# Swapping side chains on a minibinder for a hemerythrin domain-containing protein

Target, a hemerythrin domain-containing protein (possibly one domain of it): MSRRPDILGEFTADHRAVTDLLTRIEETPDGTATRGDLVARLTDLLFTHCAAEEEHLFPVVQHDVPDGGALVFSSIHDHLAIGQYLSDLQSLQPGDPAFTTLLSGLADTVRRHMAAEEKGLFPAARKALPASARAALGERVRADRAEVAEAGP

Starting binder, 90 residues: MELTPAQRAYLVLWEMYADGKSVDAILAVLRKFLEANPDDPDFAELMDDAEEFVNSDDEEDAAEAEQKLKNSPLSFNFPLLFRMLRRRRR

Predicted complex (target, then binder):
Amino acid sequence: MSRRPDILGEFTADHRAVTDLLTRIEETPDGTATRGDLVARLTDLLFTHCAAEEEHLFPVVQHDVPDGGALVFSSIHDHLAIGQYLSDLQSLQPGDPAFTTLLSGLADTVRRHMAAEEKGLFPAARKALPASARAALGERVRADRAEVAEAGP
Amino acid sequence: MELTPAQRAYLVLWEMYADGKSVDAILAVLRKFLEANPDDPDFAELMDDAEEFVNSDDEEDAAEAEQKLKNSPLSFNFPLLFRMLRRRRR
């Protein structure tokens, strides 16, 4: 068997990358082009991560995990809130006073969301889903990401 | 916090996706949401761009439609769903 991460390991690694990027953003000065560039990278990472969860993990959790519907609803509700923050930020310059306020709200929401998944949804999925199913889903996520990388931005 | 009509539509469409409904069925429900909100400018262009992205065999046309969807003020989330639908159609 491959020793590559299963789908939960892939998404935990995504969460770590998001946390690292948020920390880098907080270390940059307000209003700089550098902060804007990092927020654009965060947007791409969140888009890729949330899409993979909604396509590959959440349907299986909804149908196969006890109380999975409530866990999935809560996570998609968080994704919708994150999406709204990202859309609102997209229309602002890094120097706009509203940019810093929205960015702070986004960071708080993303951190709470990742913690909720790691405390609830991921452990529930690990408990209920066979290891082989989780490994196969991990391979699908990696395959999709390799296909996107070859097609370019 | 209360969900906007677009966010409620997203949940309905995602639920259909998760239940294995066809791309055509999901797009038909999206059209019903747009028809129920005829004065909402955020919905007005969404349907055409979504159908172009999901259904086009021309990768350049699909990429243009996707960029328009990502630039929509509605939400970050609809492009996610439409990518899932495009993959299912293939």

The site lies on target helices and mixes nonpolar side chains, including F47, I76 and L80, with the acidic E54, E55 and D144. The binder meets it mainly through helices 1 and 5. All structures and binding effects here are model predictions, and experiments might show otherwise.

Each candidate is compared with the reference, the best design so far. Swaps always refer to the binder, and because they come in groups, any explanation is an inference.

## L3N, W14R and R83K

With these swaps, the binder is expected to bind far less tightly. No reliable pose emerges, so the new contacts are unknown. In the reference, binder W14 hydrogen-bonds to the backbone of target E54 and lies against target F58, P59, V72 and I76. A charged arginine may suit that largely nonpolar patch poorly.

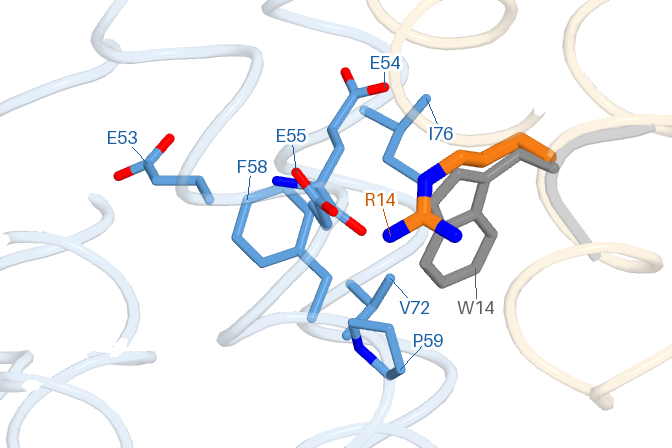
W14R laid onto the earlier pose near target F58, P59 and I76, with the old side chain gray, the new one orange and target residues blue. In every panel, a dashed line is a polar contact in that particular model; only those that persist from model to model count as bonds in the text.

## L11H, L80I and R87K

In this variant, the predicted bond with the target is stronger than in the reference. On helix 1, binder H11 keeps leucine's contacts with target F73, I76 and L80 and adds H77. On helix 5, binder I80 still rests on target F47, C50 and A51 and now reaches E54. The shorter binder K87 keeps salt bridges to target E55 and D144 but loses the one to E147. Broader packing may outweigh that loss. All three swaps carry forward into the new reference.

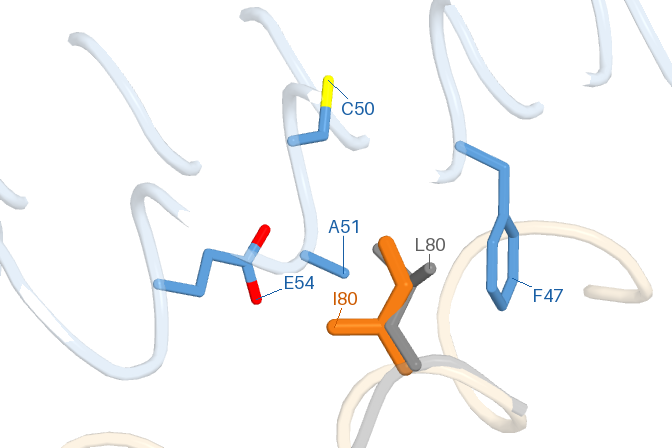
L80I beside target F47, C50, A51 and E54.

## D19Q, R83E and K87N

Note that this set is expected to weaken the complex severely. The binder has no dependable placement. K87N removes the charge that pairs with target E55 and D144, and R83E adds a negative charge nearby, so repulsion is plausible.

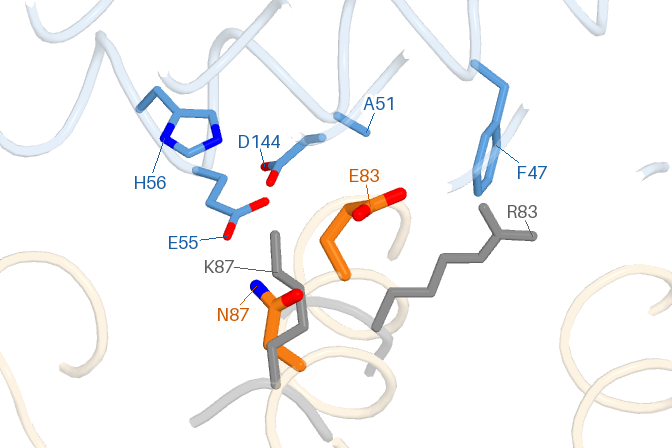
K87N and R83E laid onto the earlier pose near target F47, E55 and D144.

## M1V, E15K, A18S and R83H

The predicted binding outlook here is neutral. Binder S18 trades alanine's contact with target P59 for hydrogen bonds to target H63, which binder D19 lets go. Binder K15 settles against target Q62, binder H83 keeps contact with target F47, and binder V1 leaves target H77. Gains and losses may cancel, and the reference stays.

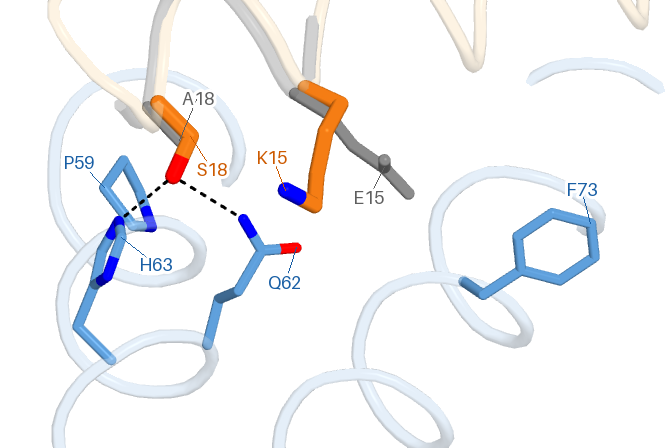
A18S and E15K near target P59, Q62 and H63.

## Y10L, S75G, R83M and K87Q

Introducing these swaps is predicted to lower binding sharply. No trustworthy pose is found. Leucine cannot make the hydrogen bond from binder Y10 to target E54, glutamine cannot replace the salt bridges of binder K87, and glycine may loosen helix 5.

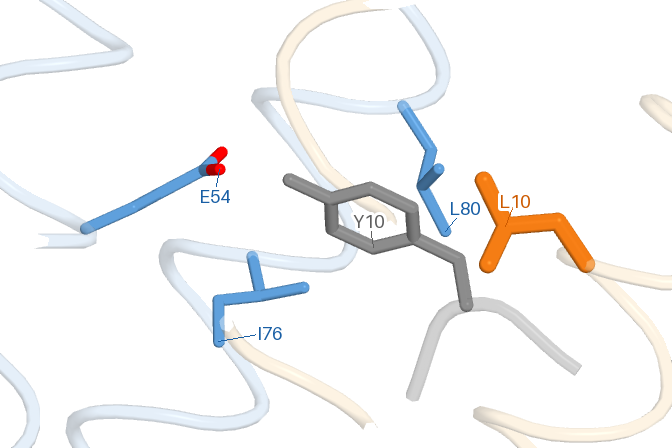
Y10L with target E54, I76 and L80.

## W14Y, N77I, I80H and K87R

After these swaps, the binder is predicted to bind more loosely. Binder H80 gains a hydrogen bond to target E54 but leaves F47 and C50. Binder I77 loses asparagine's hydrogen bond to the backbone of target H79, and binder Y14 covers less surface than tryptophan. Binder R87 keeps the salt bridges, so the cost probably lies elsewhere.

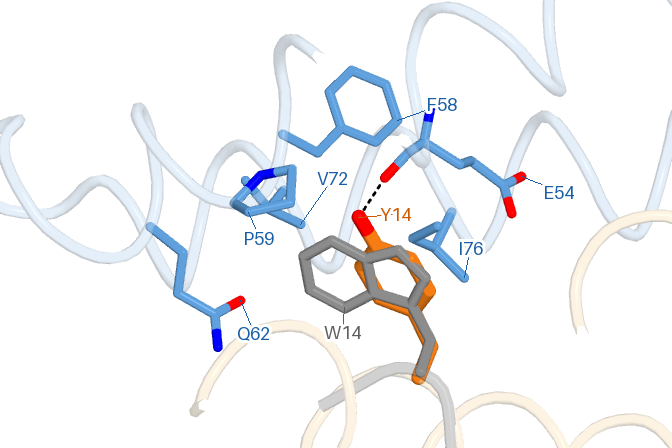
W14Y among target E54, F58, P59 and I76.

## L3Y, R83L and K87T

With this trio, the binder is expected to bind much less tightly. Its position on the target is uncertain. Binder L3 only grazes the target in the reference, so the likelier cause is the removal of positive charge from helix 5, especially the lysine paired with target E55 and D144.

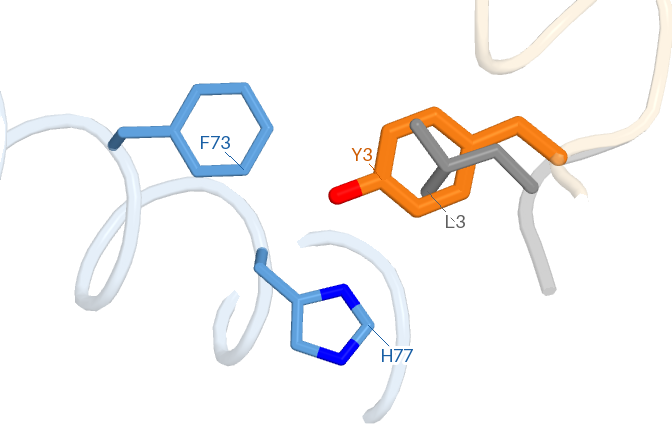
L3Y laid onto the earlier pose near target F73 and H77.

## M1R, Y10F and R83K

In this variant, the modelled bond is weaker than in the reference. Binder F10 packs as tyrosine does but lacks the hydroxyl that bonds to target E54. Binder K83 moves from target F47 to pair with E55 and D144, while binder I80 loses target F47 and C50 and binder N77 loses its hydrogen bond. Even with binder R1 pairing with target D88, the new salt bridges apparently fail to compensate.

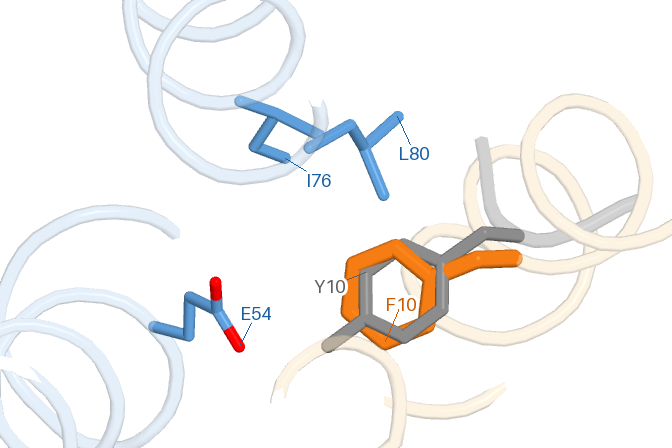
Y10F with target E54, I76 and L80.

## H11N, W14Y, K70N and R83Y

Note that these swaps are expected to weaken the complex greatly. No convincing pose remains to explain why. Shrinking both binder H11 and W14 may leave helix 1 too little surface against target F73, I76 and their neighbours.

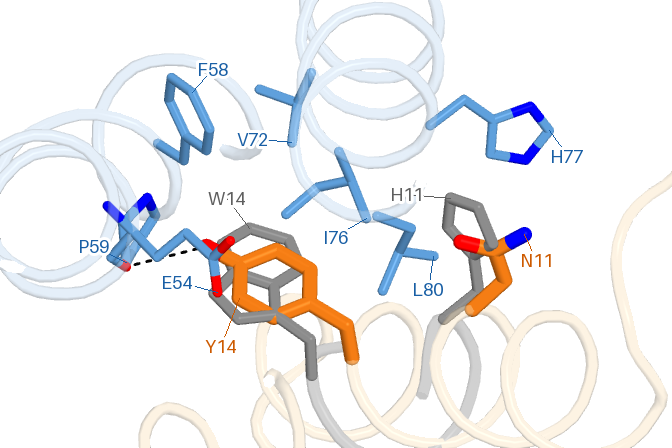
W14Y and H11N near target F58, I76, H77 and L80.

## L3Y, K70N, I80V and R83Y

For this combination, the computed binding outlook is negative. Binder V80, one carbon smaller than isoleucine, no longer reaches target C50 or E54, and binder Y83 leaves target F47 to merely brush V148. Binder Y3 gains target H77 and L80, but binder H11 loses those same partners. Thinner packing on helix 5 may be the net cost.

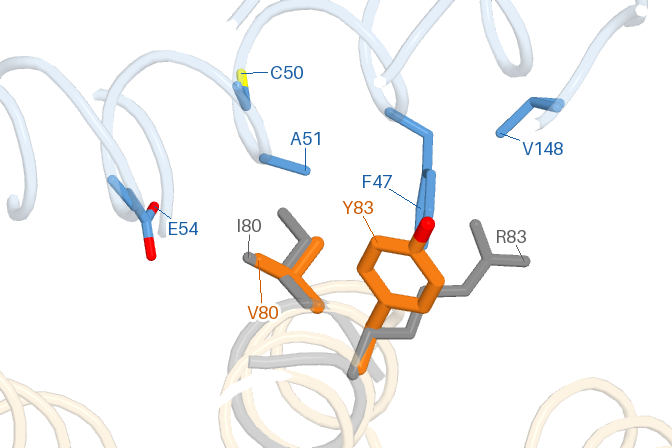
I80V and R83Y with target F47, C50, E54 and V148.

## Q7M, Y10R, D19Q and M84N

Introducing this set is predicted to lower binding steeply. Binder R10 forms a salt bridge with target E54 but gives up the ring's packing on E54 and I76. Binder N84 exchanges methionine's packing on target E54 and E55 for a hydrogen bond to the backbone of A51. Polar links seem a poor substitute for close packing here.

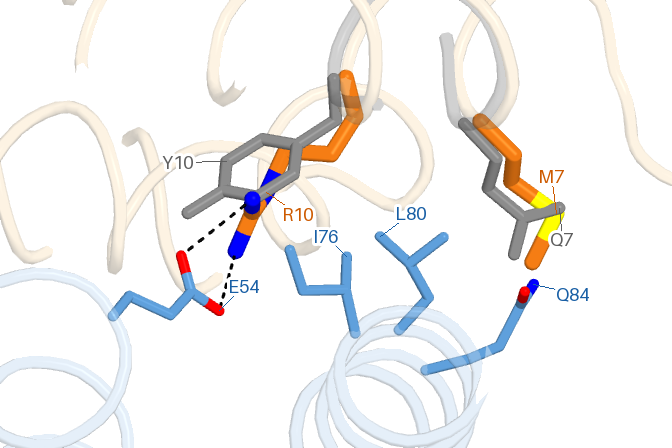
Y10R and Q7M near target E54, I76, L80 and Q84.

## E15H, I80N and M84K

After these swaps, the binder is predicted to bind far more loosely. Binder N80 sets a polar amide against target F47 and A51 and loses C50 and E54. Burying an amide without a partner is usually costly, which may outweigh the new hydrogen bonds from binder H15 to target Q62 and from binder K84 to the backbone of target A51.

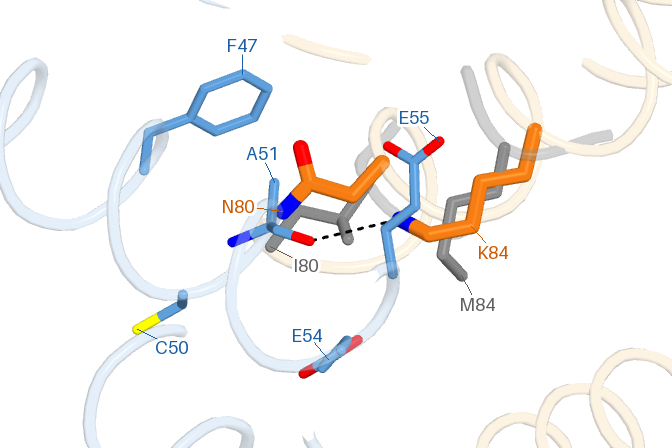
I80N and M84K beside target F47, A51, E54 and E55.

## M1F, W14Y, Y17W and P79L

With these four swaps, the binder is expected to bind more tightly. At the N-terminus, binder F1 extends from target H77 across L80, A81 and Q84. Binder W17 lies on target E55 and P59, where tyrosine only skimmed E55. Binder Y14 covers less than tryptophan but keeps the hydrogen bond to the backbone of target E54, and binder L79 retains proline's contact with target F47.

The added aromatic surface plausibly helps, as may removing a proline from helix 5. W14Y also appears in earlier losing candidates, so its own effect is unresolved. All four carry forward into the new reference.

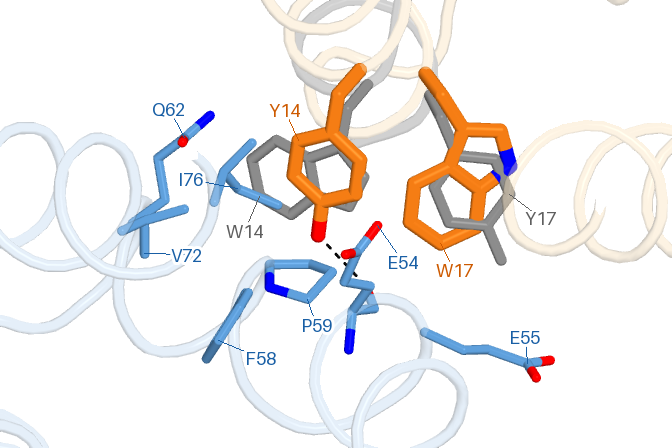
W14Y and Y17W near target E54, E55, P59 and I76.

## W17M, K70N, N77F and M84N

In this variant, the computed bond is much weaker than in the reference. Binder M17 loses tryptophan's hold on target E55 and P59. Binder F77 adds contact with target G83 and Q84 but cannot hydrogen-bond to the backbone of H79, and binder F76 slips off target L46 and C50. The bulkier ring may disturb how helix 5 sits.

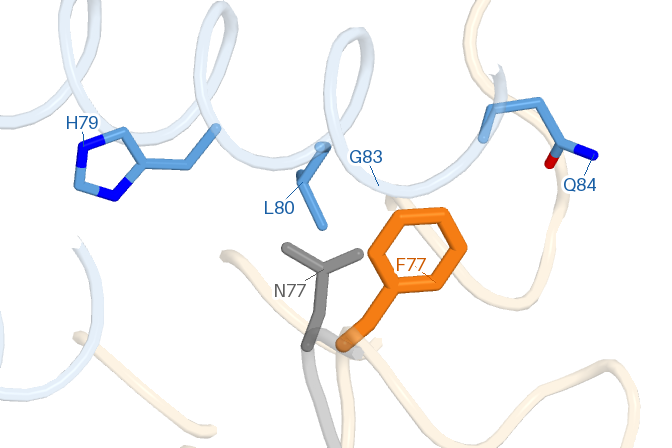
N77F with target H79, L80, G83 and Q84.

## Q7N, Y10V, D19V and I80M

Note that this group is expected to weaken the complex markedly. Binder V10 keeps only target L80, losing I76 and the hydrogen bond to E54. Binder M80 also loses target E54, and the shorter binder N7 no longer packs on target L80. Losing contacts with target E54 from both helices is a plausible cause.

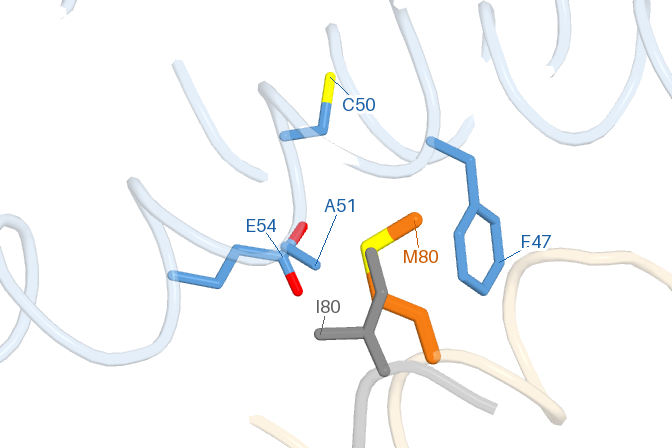
I80M beside target F47, C50, A51 and E54.

## L3F, D19E and L79N

The predicted binding outlook for these swaps is negative. Binder F3 adds target F73, but nearby binder F1 loses target L80, A81 and Q84, so the two rings may be hard to seat together. Binder N79 still touches target F47, though with a less suitable polar side chain, and binder E19 makes no lasting contact.

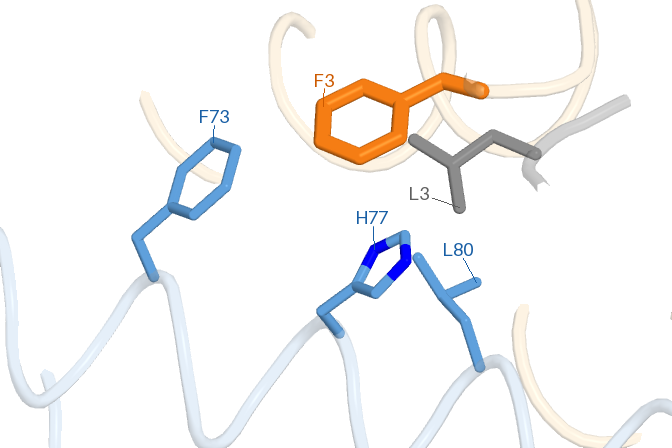
L3F near target F73, H77 and L80.

## H11Q, E15Q and R89K

Introducing these swaps is predicted to leave binding about the same. Binder Q11 keeps target F73 and L80 while losing I76 and H77. The hydrogen bond to target Q62 passes from binder position 15 to D19, and position 89 stays clear of the target. The reference is retained.

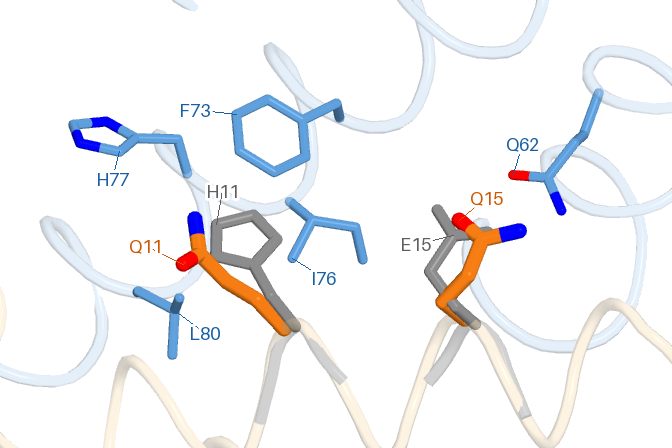
H11Q and E15Q near target Q62, F73, I76 and L80.

## The resulting design

The best design overall carries M1F, L11H, W14Y, Y17W, P79L, L80I and R87K. It is predicted to bind better than the start, with a confidently modelled interface.

Final sequence: FELTPAQRAYHVLYEMWADGKSVDAILAVLRKFLEANPDDPDFAELMDDAEEFVNSDDEEDAAEAEQKLKNSPLSFNFLILFRMLRKRRR

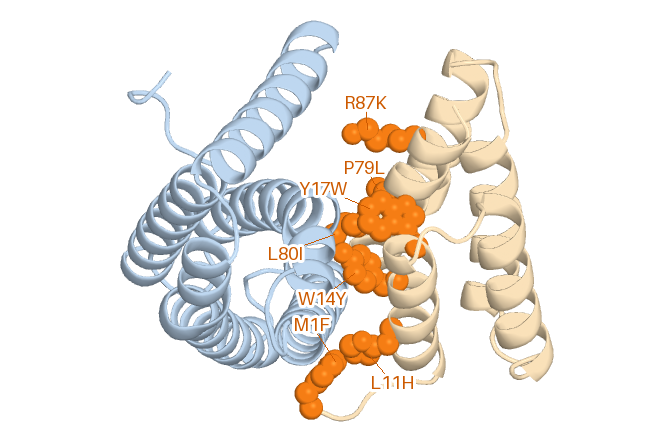
The final complex, with the target pale blue, the binder pale orange and side chains that differ from the start as orange spheres.

## What this target wants

On binder helix 1, the predictions favor tyrosine at 10, whose ring packs on target I76 and L80 while its hydroxyl bonds to E54. They also favor a hydrogen-bonding aromatic at 14 and tryptophan at 17, over target E55 and P59. Phenylalanine at 1 extends this face, while 11 accepts histidine or glutamine and 15 appears flexible.

On binder helix 5, they favor isoleucine at 80 against target F47, C50 and A51, methionine at 84, asparagine at 77 for the backbone of target H79, and a positive charge at 87 facing target E55 and D144. Binder F76 packs broadly around target F47 and L86, though it is never swapped.

The predictions disfavor replacing binder Y10, putting small or polar residues at 80, making 84 polar and neutralizing 87. These patterns come from grouped swaps, but they repeatedly suggest that a new hydrogen bond or salt bridge does not repay lost packing on this target.